Editing an antibody Fv against a Mesorhizobium DUF982 domain-containing protein

Target sequence: MAFAFSHLQSWRAIKMAAFIPITVYLNHKPTVVASIADAGTALQQPWPLMEKPSRLEAIRMIEECLAGHCSLQAAFAAFKAAASEQGLLK

Starting Fv: VH: QVQLKESGPGLVAPSQSLSITCTVSGFKLISNAVSWIRQPPGKGLEWLGVILTSGRTHYNSAFLSRLSISKDNSKSQVFLKMNSLQTDDTAIYYCVRVKLTELDVWGAGTTVTVSS VL: DVLMTQTPLSLPVSLGDQASISCRSSQSLLSNNGNTGLEWYLQKPGQSPQLLIYKASNRASGVPDRFSGSGSGTDFTLKINRVEAEDLGLYYCFQTVQSPRTFGGGTKLEIK

Predicted complex (target, then binder):
């Protein structure tokens, strides 16, 4: 839908598009993760393996984002990797 | 259940250092950050700083030169150290679990009185 | 630093009244992650503060639905639909968008 893609919308969409919403299955329940805060909320739920280094790294990176000190792309990548490793993406 | 318990010196002389230990249970310090908040008598809440799961800290700039927060993940302890105490540092000191941004579980607080 | 201004400083009410507490920030509290970083805390007499509201309008677990938060940008309101005795105490707004994190000056909800 090109006319809604003004140059200002393009800049915002590029930042938001670096984070493509994903669905994670926590406690047998689909949960849409569309933001860093959503990823943080998902990490606060019980995961199959709570002490996995990848999950702990995702937590660390999201905390720094919430404190204003991160790359959103790197934080989401860490979240996706942790979720994928534990079978939560599909 | 999640609990945080502060243990401090009670009374401290001016110009001395404050050390408070926060012992946590029901969660791991590698999973949640811990923040320190204080409340002077009859006054409002004042955010002092936070220690993140990684061990990285962020401090209130008003205290940056004299405040140190550290932790021992294996002992489930968080430490507050504040140097060069003055009488206006008299307050109740709280350690608090940070969920994402929200301060969801508070310790009961420990009263520190700075008096000569 | 983000200045948080609460009004009123003291709010006398009768039980069953609606109460409304205002919080205004010196900067927008819309964070880069799309959330509004505004929280409300209640400190009952003799107790530690407790979380009431996060993200401007979400009630924390166990908080009665007579509490509601609203607002965006720089202007926020906490409403208590029918004040009960257990609601009395000090209310604080808190911003989580910038370091240092900062509280409002507090509002004392008390009986007329």
């Amino acid at each position: 839908m090109a006319f809604a893609f003004s140059h200002l919308q393009s800049w915002r969409a590029i930042k938001m598009a670096a984070f493509i919403p994903i669905t994670v299955y926590l406690n047998h329940k689909p949960t849409v993760v569309a933001s860093i805060a959503d990823a943080g909320t998902a990490l606060q739920q019980p995961w199959p393996l709570m002490e996995k280094p990848s999950r702990l790294e995702a937590i660390r990176m999201i905390e720094e984002c919430l404190a204003g000190h991160c790359s959103l792309q790197a934080a989401f990548a860490a979240f996706k990797a942790a979720a994928s490793e534990q079978g939560l993406l599909k | 259940q999640v609990q945080l318990k502060e243990s401090g010196p009670g009374l401290v002389a001016p110009s001395q250092s404050l050390s408070i230990t926060c012992t946590v249970s029901g969660f791991k310090l590698i999973s949640n950050a811990v923040s320190w908040i204080r409340q002077p008598p009859g006054k409002g809440l004042e955010w002092l700083g936070v220690i993140l799961t990684s061990g990285r800290t962020h401090y209130n700039s008003a205290f940056l030169s004299r405040l140190s927060i550290s932790k021992d993940n294996s002992k489930s302890q968080v430490f507050l150290k504040m140097n060069s105490l003055q009488t206006d540092d008299t307050a109740i000191y709280y350690c608090v679990r940070v969920k994402l941004t929200e301060l969801d579980v508070w310790g009961a607080g420990t009263t520190v009185t700075v008096s000569s | 630093d983000v200045l948080m201004t609460q009004t009123p400083l003291s709010l006398p009410v009768s039980l069953g009244d609606q109460a409304s507490i205002s919080c205004r920030s010196s900067q927008s509290l819309l964070s880069n992650n799309g959330n509004t970083g505004l929280e409300w805390y209640l400190q009952k007499p003799g107790q530690s503060p407790q979380l009431l509201i996060y993200k401007a309008s979400n009630r924390a677990s166990g908080v009665p639905d007579r509490f509601s938060g609203s607002g965006s940008g720089t202007d926020f309101t906490l409403k208590i639909n029918r004040v009960e005795a257990e609601d009395l105490g000090l209310y604080y707004c808190f911003q989580t968008v910038q370091s240092p994190r900062t509280f409002g000056g507090g509002t004392k909800l008390e009986i007329k």

The starting site is mostly helical. The heavy chain (HC) meets Gly40, Thr41, Gln44, Arg60, Glu63, Glu64, Leu66 and the loop residue His69, while the light chain (LC) makes only glancing contacts. Residues without an HC or LC label are the target's, and numbering is sequential along each chain. All structures and binding outcomes here are computed, not measured.

1. Q: HC Asn32 in CDR-H1 grazes Gln44 and Glu63, and HC Lys99 in CDR-H3 rests on Gln44. What do HC p.Asn32Asp and HC p.Lys99Leu do? A: The variant ranks lower than the start, which remains the current lead. Its pose is uncertain, but an acid near Glu63 may be unwelcome.

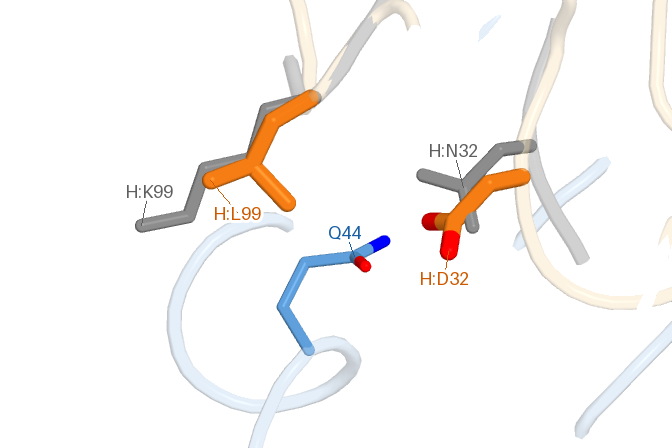
HC p.Lys99Leu and HC p.Asn32Asp beside Gln44, with old side chains gray, new ones orange and target residues blue. In every panel, a dashed line is a polar contact in that particular model; the discussion ignores those that don't recur across predictions.

2. Q: In CDR-L3, LC Thr96 brushes Leu66, and LC Arg101 brushes Leu66 and Ala67. How do LC p.Thr96Asp and LC p.Arg101Ala fare? A: Predicted binding is weaker. With no reliable pose, contacts cannot explain why.

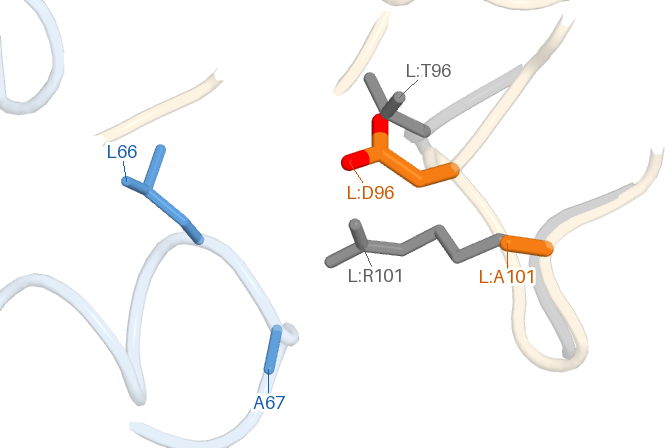
LC p.Thr96Asp and LC p.Arg101Ala, overlaid on the lead's pose, near Leu66 and Ala67.

3. Q: HC Leu52 in CDR-H2 lies against Glu63 and Glu64, and HC Leu100 in CDR-H3 covers Gly40, Thr41, Gln44 and Leu66. What about HC p.Leu52Ile with HC p.Leu100Ile? A: This pair ranks lower and cannot be placed confidently. Isoleucine branches closer to the backbone, so shape may matter as well as hydrophobicity.

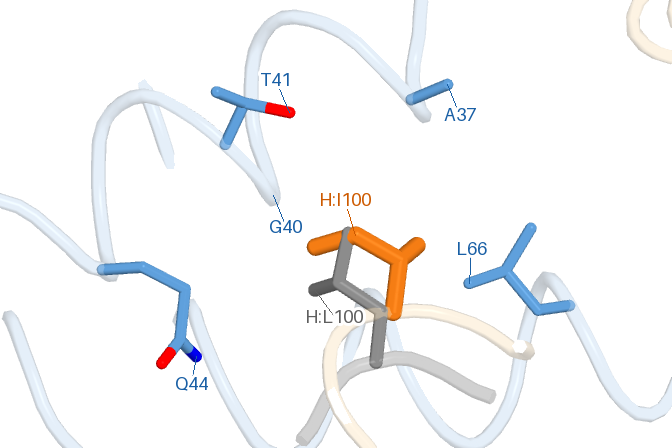
HC p.Leu100Ile with Ala37, Gly40, Thr41, Gln44 and Leu66.

4. Q: In CDR-H1, HC Ser31 has no stable contact and HC Ala33 just reaches Glu63. What follows from HC p.Ser31Arg and HC p.Ala33Phe? A: By the model, the variant is less likely to bind. Its placement is unclear, though HC position 33 may lack room for a ring.

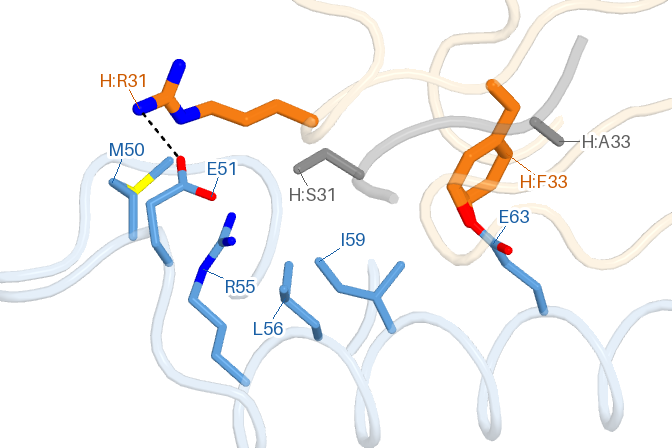
HC p.Ala33Phe and HC p.Ser31Arg near Met50, Glu51, Arg55, Leu56, Ile59 and Glu63.

5. Q: HC Thr53 in CDR-H2 sits against Glu63, hydrogen-bonding through backbone and side chain, while LC Thr96 skims Leu66. How do HC p.Thr53Ile and LC p.Thr96Ile compare? A: They rank lower, without a dependable pose. Isoleucine has no hydroxyl to offer Glu63, a plausible cost.

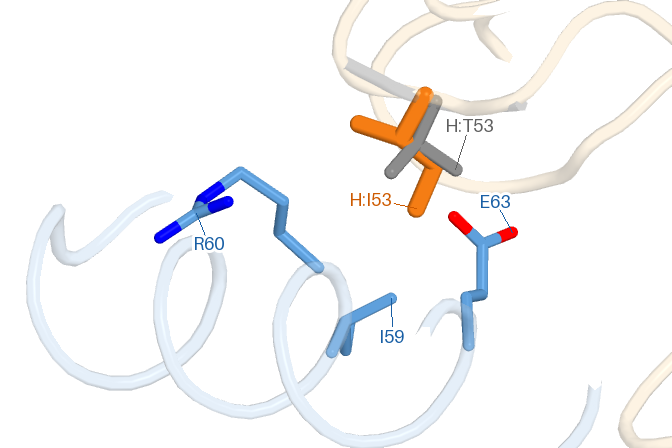
HC p.Thr53Ile, overlaid on the lead's pose, with Ile59, Arg60 and Glu63.

6. Q: HC Asn32 grazes Gln44 and Glu63, and LC Asn33 in CDR-L1 lightly meets Ser35, Ile36, Ala37 and Leu66. What happens with HC p.Asn32Arg and LC p.Asn33Asp? A: Predicted binding is stronger, and both edits enter the current lead. LC Asp33 settles against Ser35 and Ile36 and hydrogen-bonds to the backbone of Ile36 and Ala37. These residues begin a helix, whose free NH groups probably suit a carboxylate. HC Arg32 only brushes Gln44, and HC Lys99 loses its packing there. Neither edit is tested alone.

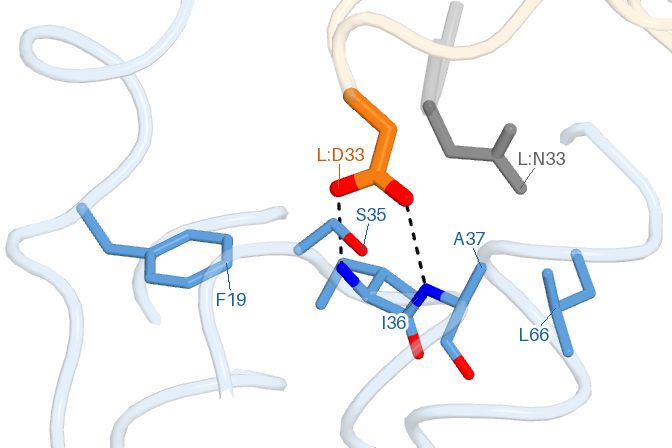
LC p.Asn33Asp with Phe19, Ser35, Ile36, Ala37 and Leu66.

7. Q: HC Ala33 lies by Glu63, and HC Ser54 in CDR-H2 leans on Arg60. What comes of HC p.Ala33Leu with HC p.Ser54Glu? A: The variant ranks far lower, and its pose is unresolved. Crowding at HC position 33 would fit round 4, though Glu63 and Glu64 might also repel the new acid.

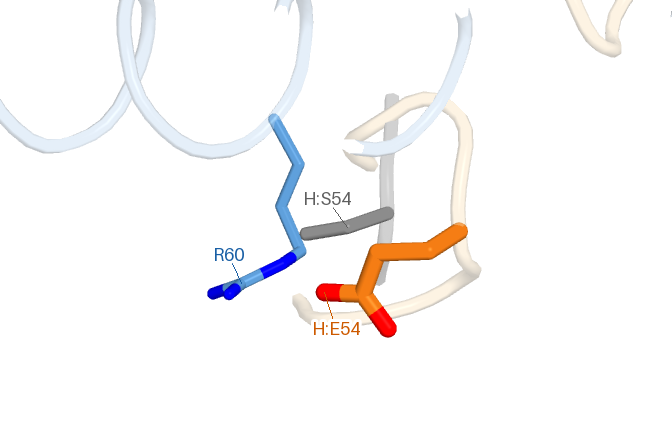
HC p.Ser54Glu beside Arg60.

8. Q: In CDR-H2, HC Thr53 grips Glu63, while HC His58 hydrogen-bonds to Glu64 and His69 and lies against the latter. Where do HC p.Thr53Ser and HC p.His58Tyr rank? A: Higher, so both join the current lead. HC Ser53 gives up packing but keeps both hydrogen bonds to Glu63. HC Tyr58 bonds only to Glu64 but packs against both Glu64 and His69, and HC Arg32 now rests on Gln44. The larger ring may help, though the edits are not separated.

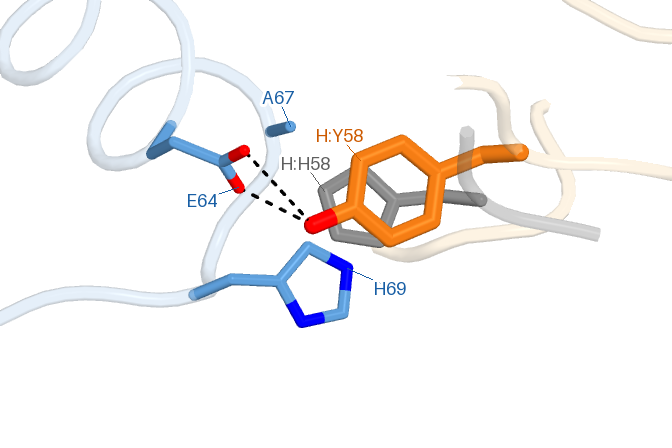
HC p.His58Tyr with Glu64, Ala67 and His69.

9. Q: HC Leu100 now covers Ala37, Gly40 and Leu66, and LC Ser31 in CDR-L1 has no lasting contact. What do HC p.Leu100Glu and LC p.Ser31Asn bring? A: Predicted binding is much weaker. No trustworthy pose emerges, but burying a charge on this nonpolar patch is probably costly.

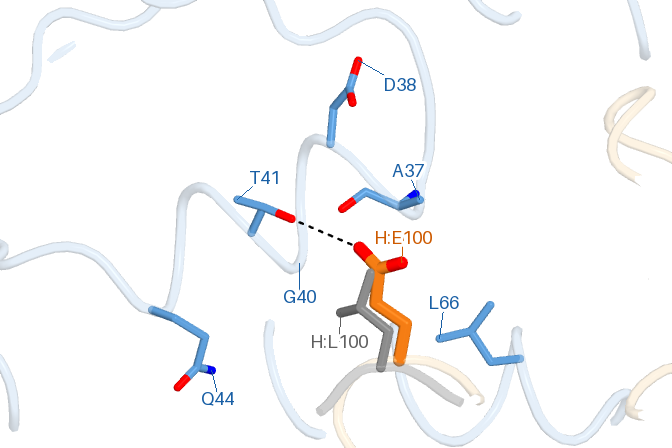
HC p.Leu100Glu with Ala37, Asp38, Gly40, Thr41, Gln44 and Leu66.

10. Q: HC Leu52 contacts Glu63, and HC Leu100 occupies its nonpolar patch. How does the model judge HC p.Leu52Tyr with HC p.Leu100Val? A: It finds binding less likely. Both keep their partners, HC Val100 adds Thr41, and CDR-H1 gains hydrogen bonds to Gln44 and Arg55. However, HC Tyr58 stops packing against Glu64, and the HC Lys99 backbone bond to Gln44 disappears. As in round 3, leucine's shape may fit better.

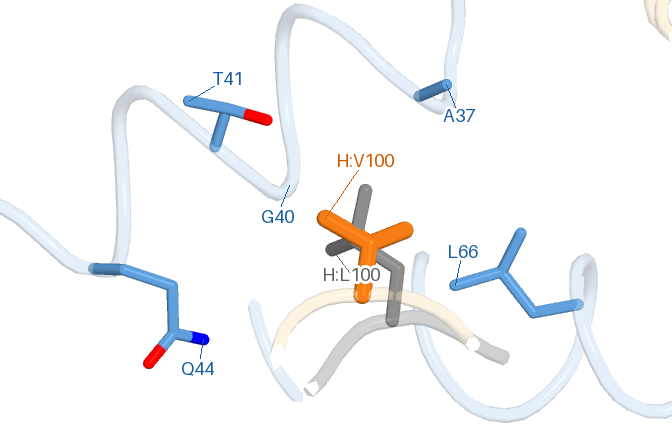
HC p.Leu100Val with Ala37, Gly40, Thr41, Gln44 and Leu66.

11. Q: HC Arg32 rests on Gln44, and HC Ser54 on Arg60. What is the effect of HC p.Arg32Asp and HC p.Ser54Tyr? A: The design ranks lower. HC Tyr54 spreads over Arg60, Glu63 and Glu64, hydrogen-bonding to the last, but HC Asp32 hardly reaches Gln44 and the HC Lys99 backbone bond goes. The losses at Gln44 may outweigh the additions.

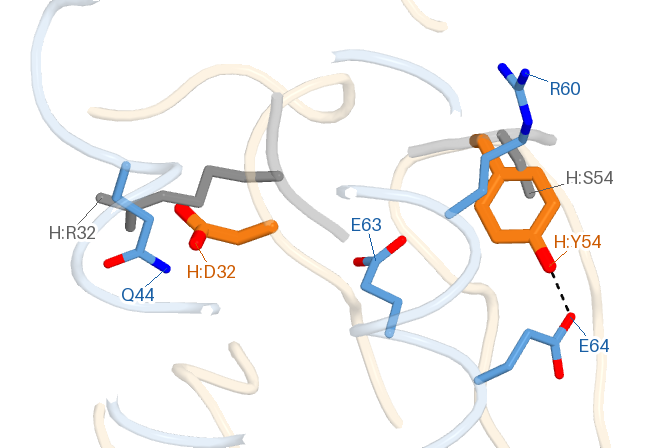
HC p.Ser54Tyr and HC p.Arg32Asp with Gln44, Arg60, Glu63 and Glu64.

12. Q: HC Ser53 hydrogen-bonds to Glu63, and LC Arg101 now bonds to the Leu66 backbone. How do HC p.Ser53Asn and LC p.Arg101Tyr turn out? A: The model makes binding far less likely and gives no firm pose. Either edit could disrupt a polar anchor.

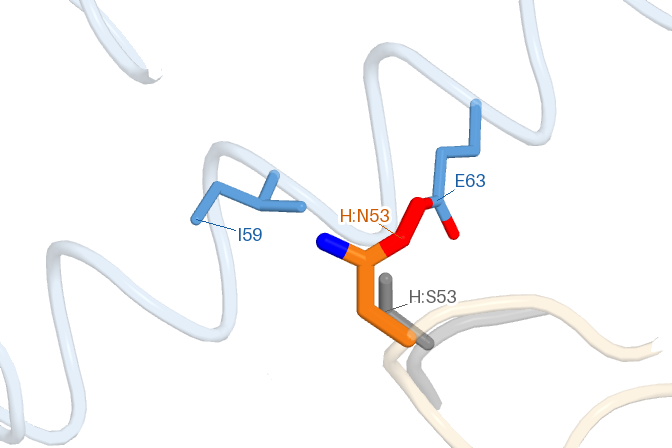
HC p.Ser53Asn with Ile59 and Glu63.

13. Q: HC Leu52 touches Glu63, and LC Asp33 caps the helix at Ile36 and Ala37. What results from HC p.Leu52Tyr and LC p.Asp33Asn? A: Predicted binding weakens. HC Tyr52 still meets Glu63, but LC Asn33 loses the backbone bonds and lies against Leu72 instead. The neutral amide seems a poorer cap, although the tyrosine may share the cost.

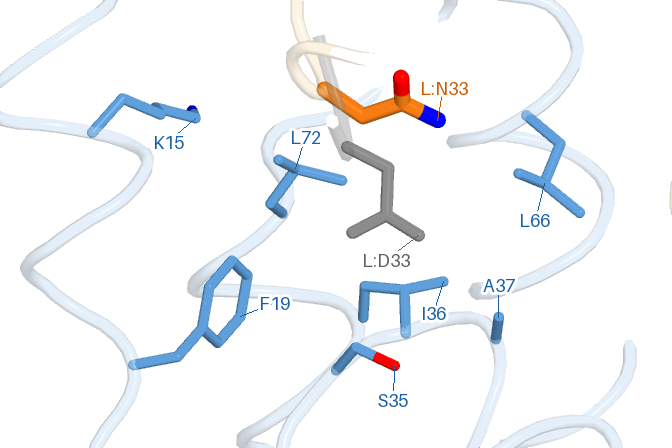
LC p.Asp33Asn with Ser35, Ile36, Ala37, Leu66 and Leu72.

14. Q: HC Ser54 leans on Arg60, and LC Asn32 in CDR-L1 on Leu72. What do HC p.Ser54Arg and LC p.Asn32Asp do? A: The rank is about the same, and neither is kept. HC Arg54 adds contact with Leu56, while LC Asp32 only skims Lys15 and Leu72. The effects may be small or may cancel.

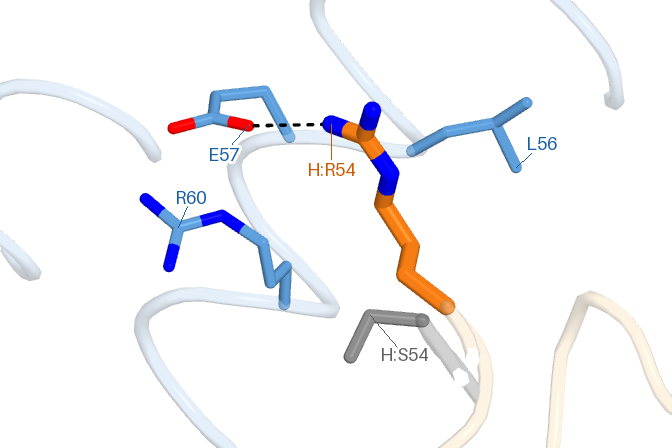
HC p.Ser54Arg with Leu56, Glu57 and Arg60.

15. Q: With HC Ser54 against Arg60 and LC Asp33 bonded to the Ile36 and Ala37 backbone, how do HC p.Ser54Tyr and LC p.Asp33Asn fare? A: They rank lower. HC Tyr54 adds packing and a hydrogen bond with Glu64, while LC Asn33 merely rests on Ile36. Losing the cap again, as in round 13, suggests that the carboxylate matters.

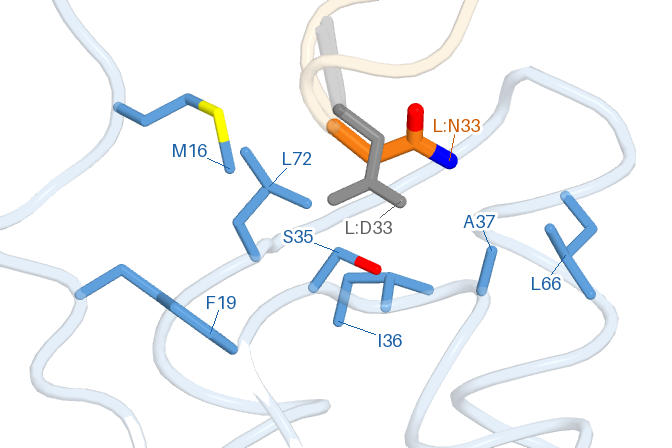
LC p.Asp33Asn with Phe19, Ser35, Ile36, Ala37 and Leu72.

16. Q: In CDR-L1, neither LC Ser31 nor LC Gly34 holds a target contact. What follows from LC p.Ser31Arg and LC p.Gly34Lys? A: Binding is predicted to be weaker. LC Arg31 grazes Leu66, LC Lys34 finds no steady partner, and LC Asp33 loses its hold on Ile36 and Ala37. The long, positive neighbours may draw it away or reshape the loop.

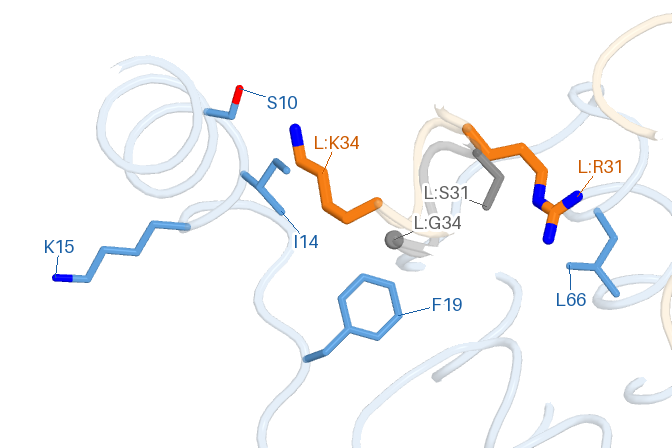
LC p.Gly34Lys and LC p.Ser31Arg with Ile14, Lys15, Phe19 and Leu66.

17. Q: HC Ser31 and LC Gly34 both lack stable contacts. What about HC p.Ser31Phe with LC p.Gly34Asn? A: The variant ranks far higher and becomes the current lead. HC Phe31 nestles against Met50, Glu51 and Leu56, and HC Lys28 gains a salt bridge to Glu51. LC Asn34 has no steady partner. The ring burying nonpolar surface is the likelier cause, though no variant isolates it.

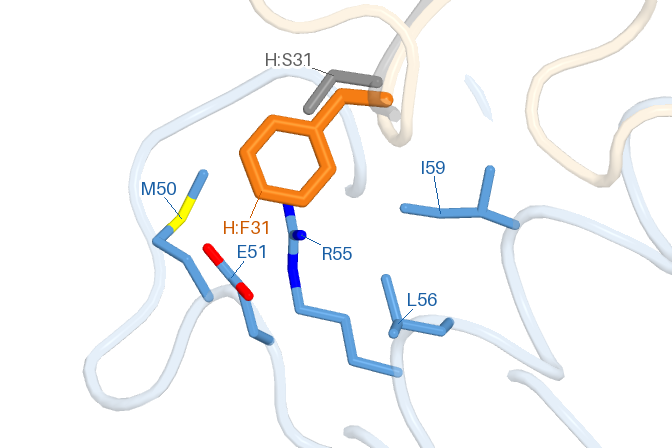
HC p.Ser31Phe with Met50, Glu51, Arg55, Leu56 and Ile59.

The best design combines the edits of rounds 6, 8 and 17. It ranks far higher than the start, with a confidently predicted interface.

Final Fv: VH: QVQLKESGPGLVAPSQSLSITCTVSGFKLIFRAVSWIRQPPGKGLEWLGVILSSGRTYYNSAFLSRLSISKDNSKSQVFLKMNSLQTDDTAIYYCVRVKLTELDVWGAGTTVTVSS VL: DVLMTQTPLSLPVSLGDQASISCRSSQSLLSNDNNTGLEWYLQKPGQSPQLLIYKASNRASGVPDRFSGSGSGTDFTLKINRVEAEDLGLYYCFQTVQSPRTFGGGTKLEIK

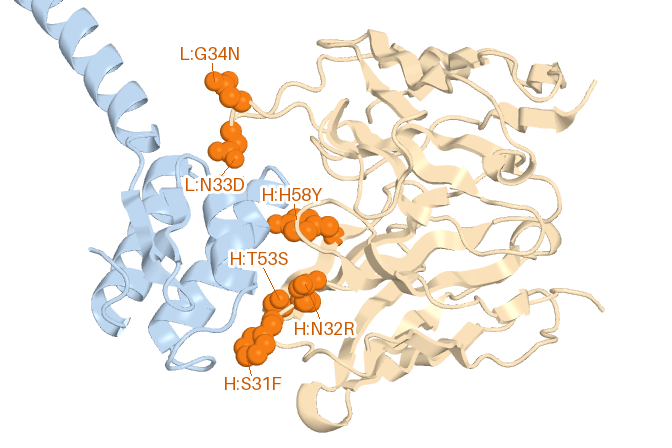
The final complex, with the target pale blue, the binder pale orange and side chains that differ from the start as orange spheres.

What does this target want? Since edits come in pairs, single-position preferences are inferences. The predictions favor an aromatic ring at HC 31 against Met50 and Leu56, with HC Lys28 pairing with Glu51, and leucine at HC 100 over Ala37, Gly40 and Leu66. Around Glu63, Glu64 and His69, they favor leucine at HC 52, a small hydroxyl side chain at HC 53 and tyrosine at HC 58. The other anchors are LC Asp33 capping the helix, LC Arg101 at the Leu66 backbone, and HC Arg32 and HC Lys99 at Gln44. They disfavor bulk at HC 33, acids at HC 32 or HC 100, long positive side chains around LC Asp33, and trading an established anchor for extra contacts at HC 54.